# Fitting a helical minibinder to a clostridial MPN domain

The site on this MPN domain-containing protein from Clostridia posed a problem of mixed chemistry: a binder had to cover exposed hydrocarbon on helices while accommodating nearby charges and the polar backbone of loops. All structures and binding effects described here were computed, and none was measured.

Target sequence: MEQEKNNKDFDSMKYLKSGERVSIVQIQMKRTGKSLCGVGPLNSPAAVKDMVQPIFDMSDREVFAVLSLDAKLLPVAFEVVAVGGIDRCIVDVPNIFKHAILSNASHVLCIHNHPSGDPTPSTEDLQITKRIKLAGDLLGISLIDHIVIGADTYYSFKERGGLKFQDQESEAA

Starting minibinder, 77 residues: DEEEEFERLYEKALERVARLSRRPGESEEEAKRRVRRYIEEYVKAGGGSLSKSSVREALLLLFLAVEVLYARRRFSS

Co-folded model of the target and the binder:
């Protein structure tokens, strides 16, 4: 029964016609040759802002980046995952976690800037943050913060309680 | 036909994630309800309606979760 079921799955496969090809591929992470330089302990949203600020100082557009961290909260990789407005479908949540998975991360920290200088999150920022939080909880790759960078200030979702998702613990009590 | 196929794949993927992510003391049915709630809230946060792109994105997340959780169970130490 199991073997018959497996054979049926193969019978449903589409075959290559004569002369058609399937590419042999290998997925790799490629280092850019650029790096972030530590400026002190990464124990606060302000410290993270100071470390990444040079990346965002070079952009006149919104830039969305992910800092991947291991189980001991040590940074393992930083990647710009989108340039332009968050609401334009350039930032998609599965792609954020694809980079974290390839980095073998246990946690992610999301950062983006507002070129206006005002770090107050938009409705779209609130929505994407909730989606990243929920997806991370599902995948077991927790979102530890989302930081919006303004001119000389920032907004941290963690500091404002915006990373909480209640799975009905209050009812169980 | 195509919507029936997607629904079947969605339910199958959801059941696998529920099994692989089951918490101590949680039944498989409790895990399934939790995973379903996470996916539903995820879709709602993306616009509040079930569009084809929202359903496909949710299915992609479920497949990614299977891969991550399965790998962690086999290579965790």
């Amino acid at each position: 029964m199991e073997q018959e079921k497996n054979n049926k799955d193969f019978d449903s496969m589409k075959y290559l016609k004569s002369g058609e090809r399937v590419s042999i591929v290998q997925i790799q992470m490629k280092r850019t040759g650029k790096s972030l330089c530590g400026v002190g302990p990464l124990n606060s949203p302000a410290a993270v802002k100071d470390m990444v600020q040079p990346i965002f100082d070079m952009s006149d557009r919104e830039v969305f980046a992910v800092l991947s961290l291991d189980a001991k909260l040590l940074p393992v990789a930083f990647e710009v995952v989108a340039v332009g407005g968050i609401d334009r479908c350039i930032v998609d949540v599965p792609n954020i976690f694809k980079h974290a998975i390839l980095s073998n991360a246990s946690h992610v920290l999301c950062i983006h800037n507002h070129p206006s200088g005002d770090p107050t999150p938009s409705t779209e920022d609130l929505q994407i943050t909730k989606r990243i939080k929920l997806a991370g909880d599902l995948l077991g790759i927790s979102l530890i913060d989302h930081i919006v960078i303004g001119a000389d200030t920032y907004y941290s979702f963690k500091e404002r309680g915006g990373l909480k998702f209640q799975d009905q613990e209050s009812e169980a009590a | 036909d195509e919507e029936e196929e997607f629904e079947r794949l969605y339910e199958k993927a959801l059941e696998r994630v529920a099994r692989l992510s089951r918490r101590p003391g949680e039944s498989e049915e409790e895990a399934k309800r939790r995973v379903r709630r996470y996916i539903e809230e995820y879709v709602k946060a993306g616009g509040g309606s079930l569009s084809k792109s929202s359903v496909r994105e949710a299915l992609l997340l479920l497949f990614l979760a299977v891969e991550v959780l399965y790998a962690r169970r086999r290579f965790s130490s």

The nonpolar surface comprised target V93, P94, I101, L134, A135, L138 and L139, with K130, R131 and D137 alongside. The binder met it with its second and third helices. A script chose the mutations, applying each set to the best design so far.

## 1. R72S

Per the model, R72S probably lowered affinity for the target. Binder R72, on helix 3, had hydrogen-bonded to the backbone of target loop residues A105 and G140. With serine there, the complex could not be placed reliably. Arginine carries its hydrogen-bond donors on a long arm, and serine was presumably too short to reach those loops. The starting design was retained.

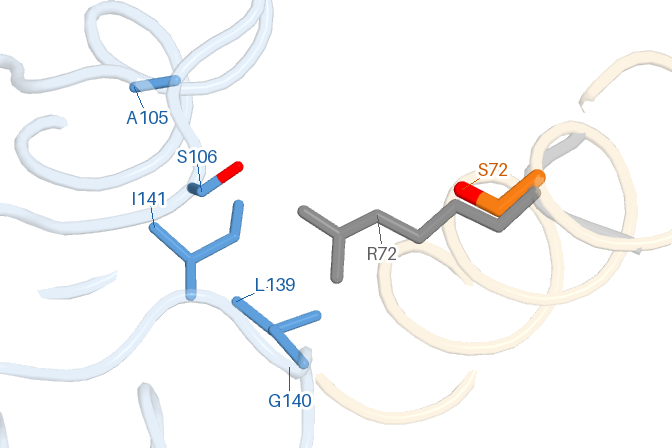
R72S near target A105, L139, G140 and I141, with the old side chain in gray, the new one in orange and target residues in blue. Throughout, dashed lines are the polar contacts of just the one model drawn; the text goes by what most predictions agree on, which may be fewer bonds.

## 2. R34S

In the R34S variant, the predicted interaction with the target was weakened. Binder R34, on helix 2, had made no persistent contact with the target, yet its replacement left the binding mode uncertain. The contacts did not explain this, although serine's lower helix propensity may have contributed. The mutation was dropped.

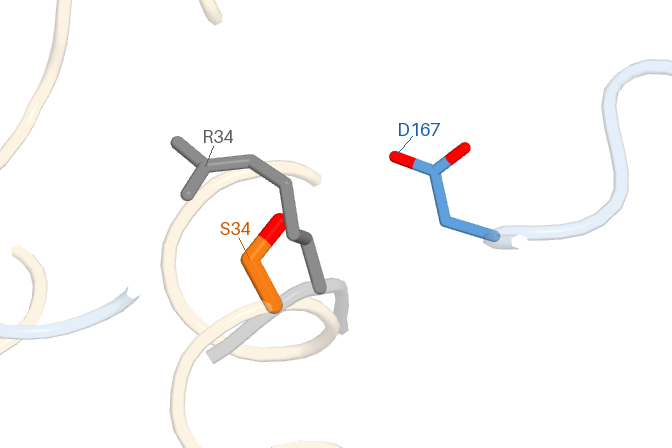
R34S laid onto the earlier design's pose, with target D167.

## 3. Y42E+A45Q+E57Y+L69R

For Y42E+A45Q+E57Y+L69R, computed binding was much lower, and no dependable pose emerged. Binder Y42 had rested against target V93, R131, L134 and A135 and hydrogen-bonded to R131, while binder E57 had formed a salt bridge with the same arginine. Binder A45 had lain against target K130, and binder L69 had grazed target L138 and L139.

The candidate thus removed an aromatic ring and an ion pair while putting charges beside nonpolar surface. Any of these could have been costly, and the set was discarded.

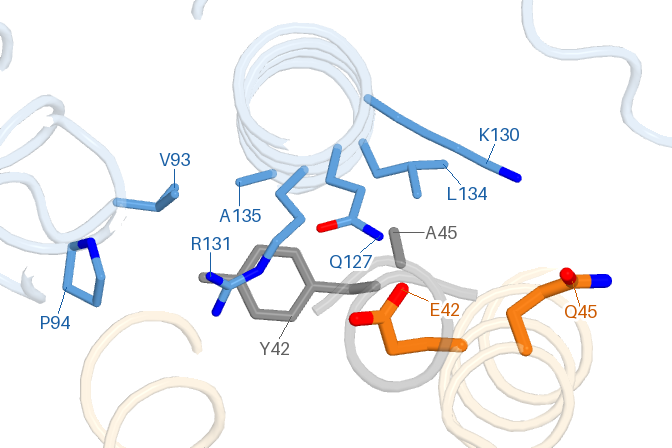
Y42E and A45Q laid onto the earlier design's pose, with target V93, K130, R131, L134 and A135.

## 4. I39L+E41K+Y42W+A45L

With I39L+E41K+Y42W+A45L included, the binder was predicted to fall far behind the best design so far. All these positions lay on helix 2, where I39 had contacted target L138 and E41 had paired with target K130. Lysine at 41 would face a like charge, while tryptophan and leucine would need more room than Y42 and A45. Repulsion and crowding were both plausible, but the model gave no trustworthy arrangement in which to check them. None of the mutations was kept.

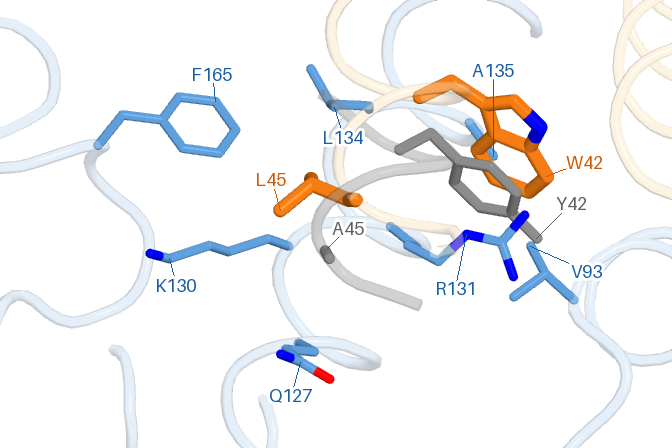
Y42W and A45L near target V93, K130, R131, L134 and A135.

## 5. Y38P+Y42F+E57R+L62W

The prediction for Y38P+Y42F+E57R+L62W was much weaker binding, with the pose unresolved. Binder Y38 had lain against target L134 and D137, and proline there would likely distort helix 2. Phenylalanine at 42 lacked tyrosine's hydroxyl, arginine at 57 replaced the acidic partner of target R131 with a like charge, and tryptophan added bulk where binder L62 had only brushed target L138. These liabilities could not be separated, and the starting design stayed in place.

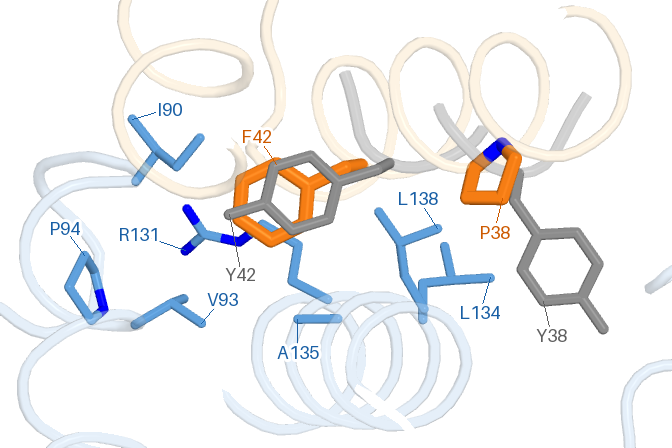
Y42F and Y38P near target V93, R131, L134, A135 and L138.

## 6. V35Y+R37H+L61F+V68L

Against the best design so far, V35Y+R37H+L61F+V68L came out far worse in predicted binding. Binder V35, L61 and V68 had met target L138, A135 and I101, respectively, while binder R37 had no regular partner. Every contacting side chain in the set grew larger, and the model no longer settled on a pose. Overfilling was a reasonable inference, though no single position could be blamed. The set was rejected.

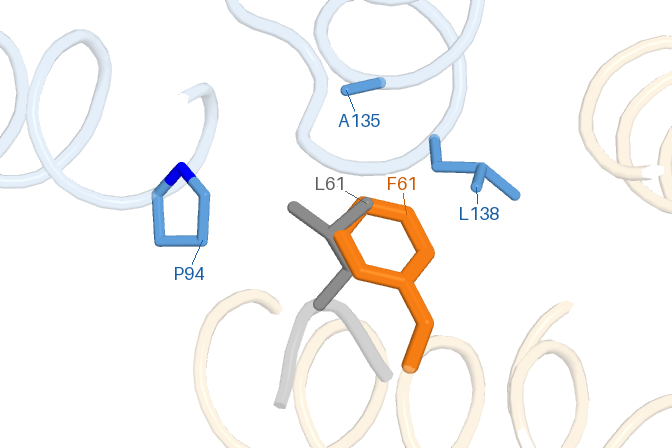
L61F near target P94, A135 and L138.

## 7. Y38I

According to the model, Y38I probably boosted affinity by a large margin. The tyrosine on binder helix 2 had contacted target L134 and D137, whereas isoleucine contacted L134 and L138. Binder A65, on helix 3, also came to rest against target L138.

A compact, branched hydrocarbon suited a pair of leucines, and removing the long ring may have let both binder helices seat more closely. Y38I was carried forward in the new best design so far.

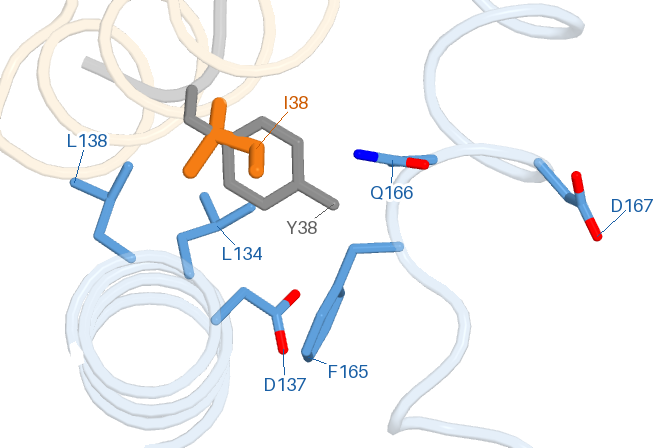
Y38I near target L134, D137 and L138.

## 8. K44Y+E57D+L69F+R72Q

In the K44Y+E57D+L69F+R72Q variant, the modelled interaction was weakened. Binder position 44 remained without a lasting contact, and F69 only skimmed target L138. The shorter D57 lost the salt bridge to target R131, while Q72 merely brushed target L139, giving up arginine's hydrogen bond to the A105 backbone and its packing on I141. The salt bridge between binder E41 and target K130 also disappeared.

Shortened polar side chains apparently fell short of their partners, though each mutation's share was unknown. The Y38I design was retained.

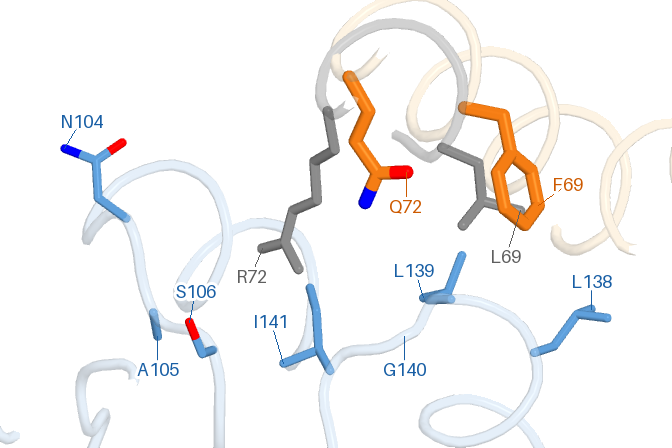
R72Q and L69F near target A105, L138, L139, G140 and I141.

## 9. E40R

For E40R, predicted binding held about steady. Neither glutamate nor arginine at this helix 2 position engaged the target consistently, which probably explained why reversing the charge mattered so little. The mutation was not adopted.

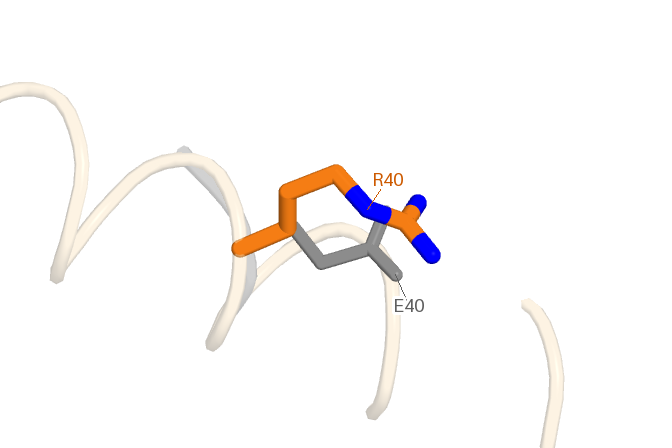
E40R, with no target residue close enough to be drawn.

## 10. E41I+K44F+E57L+R72Q

Carrying E41I+K44F+E57L+R72Q, the binder was expected to underperform the best design so far by a wide margin. The hydrocarbons at 41 and 57 could not form the salt bridges to target K130 and R131, glutamine displaced the loop-binding R72, and phenylalanine occupied a position that had no stable target contact. No credible pose remained. Extra hydrophobicity seemed a poor substitute for these polar links taken together, and the set was dropped.

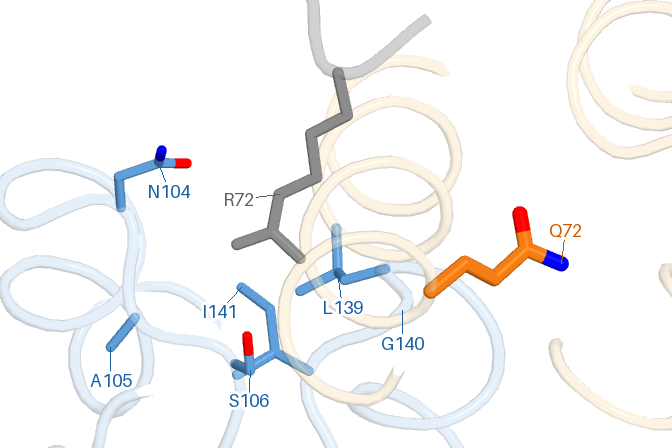
R72Q laid onto the earlier design's pose, with target A105, L139, G140 and I141.

## 11. R72E

The computed verdict on R72E was much weaker binding. Binder R72 had hydrogen-bonded to the target A105 backbone and lain against I141, but glutamate held no contact there. Binder E57 gained packing on target P94, which evidently did not compensate. A carboxylate cannot donate hydrogen bonds and would tend to repel backbone carbonyl oxygens, suggesting that these loops needed a donor. Arginine stayed.

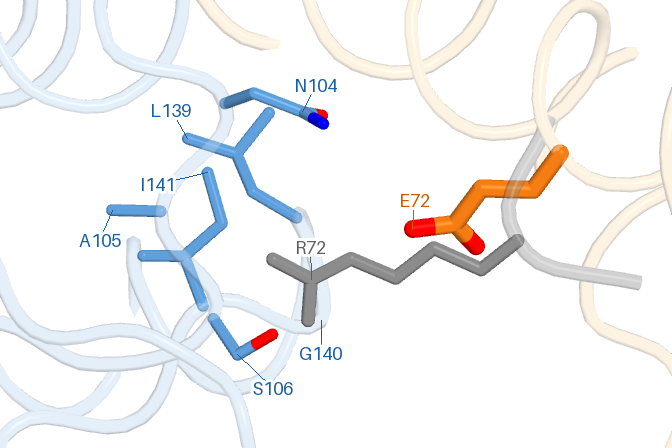
R72E near target A105, L139, G140 and I141.

## 12. L61K

Compared with the best design so far, L61K was far worse in predicted binding. In the Y38I design, binder L61 had reached from helix 3 to target A135, L138 and L139. Lysine left the complex without a well-defined pose, probably because it put a charge into a nonpolar patch where shedding water would be costly. Leucine was retained.

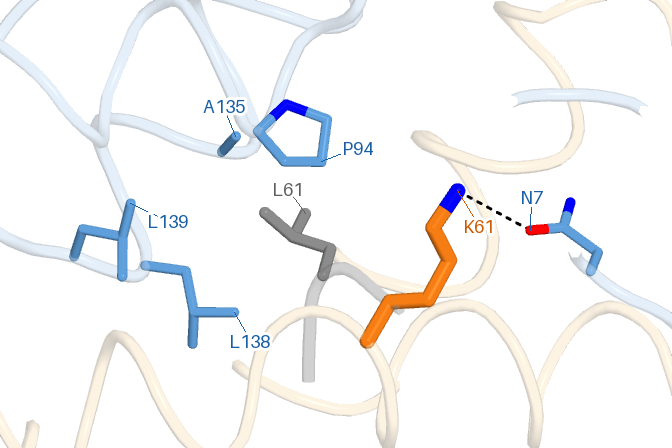
L61K near target P94, A135, L138 and L139.

## 13. E41P

Per the model, E41P probably lowered affinity sharply, and the binder's placement became uncertain. Binder E41 had paired with target K130 and packed against L134. Proline removed the charge, but also a backbone hydrogen-bond donor within helix 2, right beside Y42. The result could therefore have reflected helix distortion as much as the missing salt bridge. The mutation was discarded.

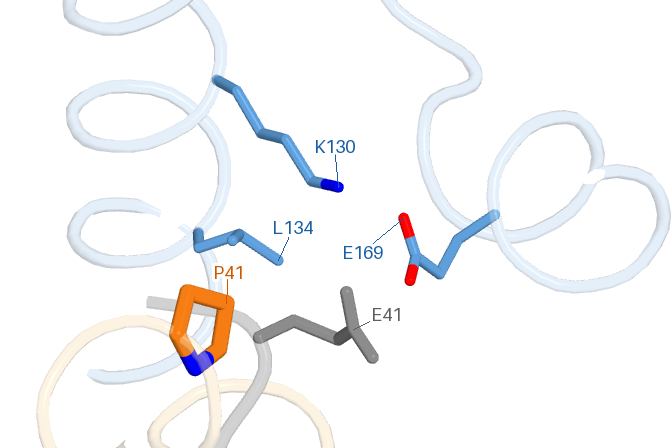
E41P laid onto the earlier design's pose, with target K130 and L134.

## 14. A58I

In the A58I variant, the predicted interaction was strengthened. Neither residue at this helix 3 position made a sustained target contact, but the surrounding interface shifted. Binder E57, L60 and L61 all gained packing against target P94. Meanwhile, binder Y42 lost contact with target A135, L61 with target L138, and L64 with target L139.

The larger side chain may have altered packing within the binder, settling helix 3 against the nonpolar proline ring. Y38I+A58I became the best design so far.

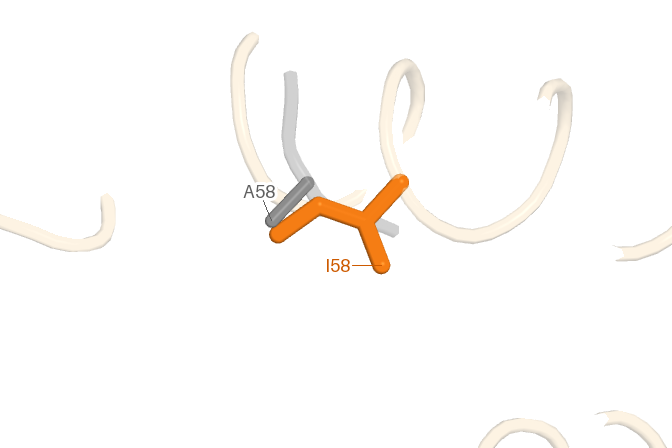
A58I, with no target residue close enough to be drawn.

## 15. R72H

For R72H, computed binding was lower. Binder R72 had hydrogen-bonded to the backbone of target A105 and G140, whereas histidine made only glancing contact with those residues and I141. Histidine can donate a hydrogen bond, but it is shorter and usually neutral. Together with the serine and glutamate results, this suggested a need for both reach and donor groups, and R72 was kept.

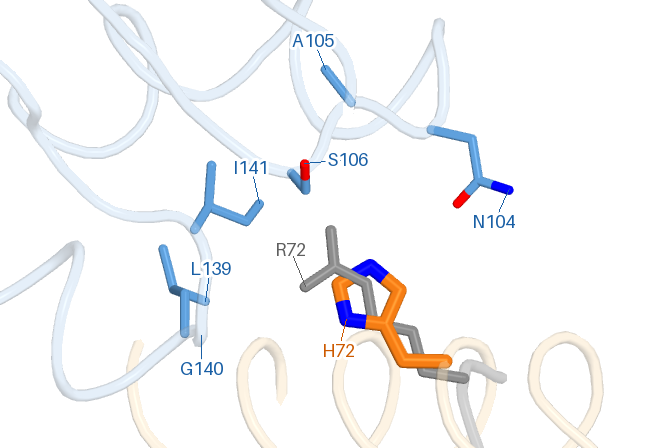
R72H near target A105, G140 and I141.

## 16. E40R

With E40R added, this time to Y38I+A58I, the binder was expected to track the best design so far closely. Binder position 40 again had no enduring target contact with either side chain, so its tolerance of both charges held in a second background. E40 remained.

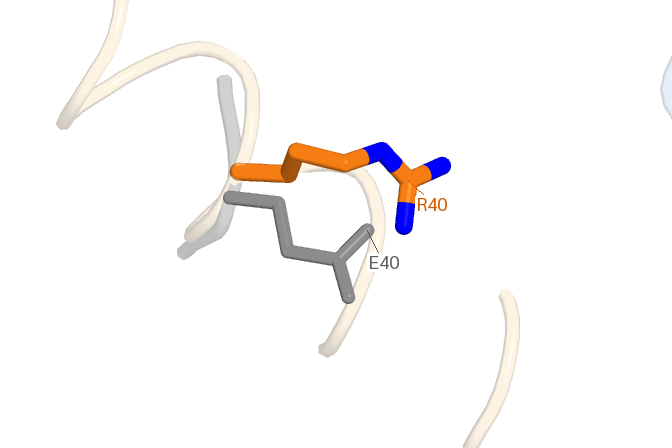
E40R, with no target residue near enough to be shown.

## 17. K32L+V55K+E67I+V68A

The prediction for K32L+V55K+E67I+V68A was improved binding relative to the best design so far. Binder positions 32 and 55 had no settled target contact before or after. On helix 3, I67 lightly touched target I101, where glutamate had made no steady contact, and A68 preserved valine's packing on I101. Binder L64 gained contact with target P94.

A smaller residue at 68 and an uncharged neighbor may have eased the fit against this nonpolar surface, but no mutation was tested alone. The whole set was carried forward.

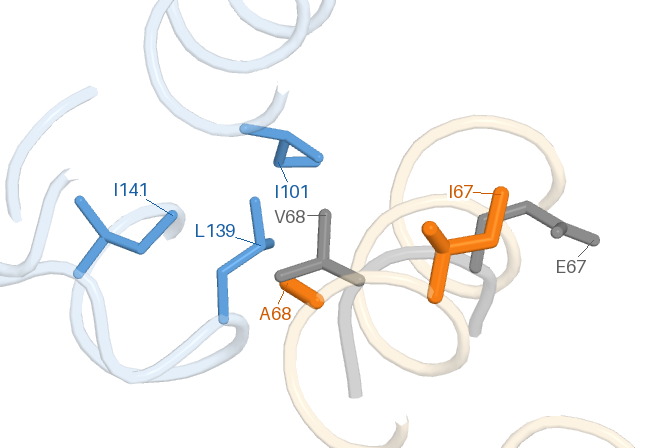
V68A and E67I near target I101, L139 and I141.

## The resulting design

The best design overall carried K32L+Y38I+V55K+A58I+E67I+V68A. It was predicted to bind far better than the starting design, and its interface was modelled with confidence.

Final sequence: DEEEEFERLYEKALERVARLSRRPGESEEEALRRVRRIIEEYVKAGGGSLSKSSKREILLLLFLAVIALYARRRFSS

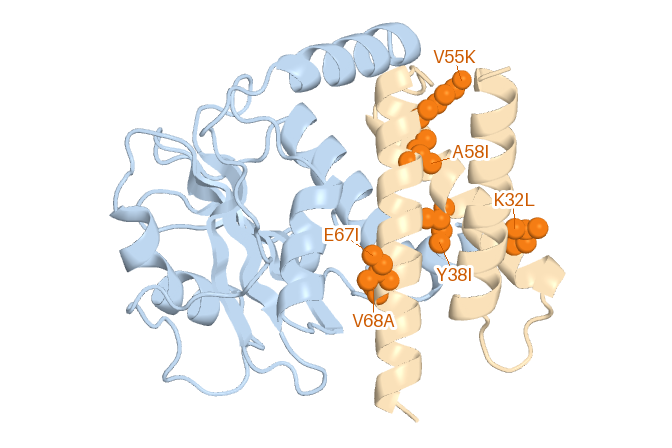
The whole final complex, with the target in pale blue, the binder in pale orange and side chains that differ from the start as orange spheres.

## What the predictions favored

The predictions favored compact aliphatic side chains over the target's hydrophobic surface. Binder I38, I39, L62 and A65 gathered around target L138, with I38 also covering L134. Binder L60, L61 and L64 met target P94, while L64 and A68 met target I101. Isoleucine in place of tyrosine at 38 gave the largest predicted step, and isoleucine at 58 appeared to help indirectly.

Among polar contacts, the best-supported preference was for arginine at binder position 72, hydrogen-bonded in the final model to the backbone of target L139 and G140. Binder Y42 and E57 held target R131 through a hydrogen bond and a salt bridge, although neither was mutated alone. Binder E41 ended up against target L134 without its salt bridge to K130, so that pairing appeared dispensable. Position 40 accepted either charge.

The predictions argued against lysine at 61, shorter or acidic residues at 72, proline within helix 2 and, for unclear reasons, serine at 34. More tentatively, they disfavored enlarging several interface side chains at once or removing several polar links together.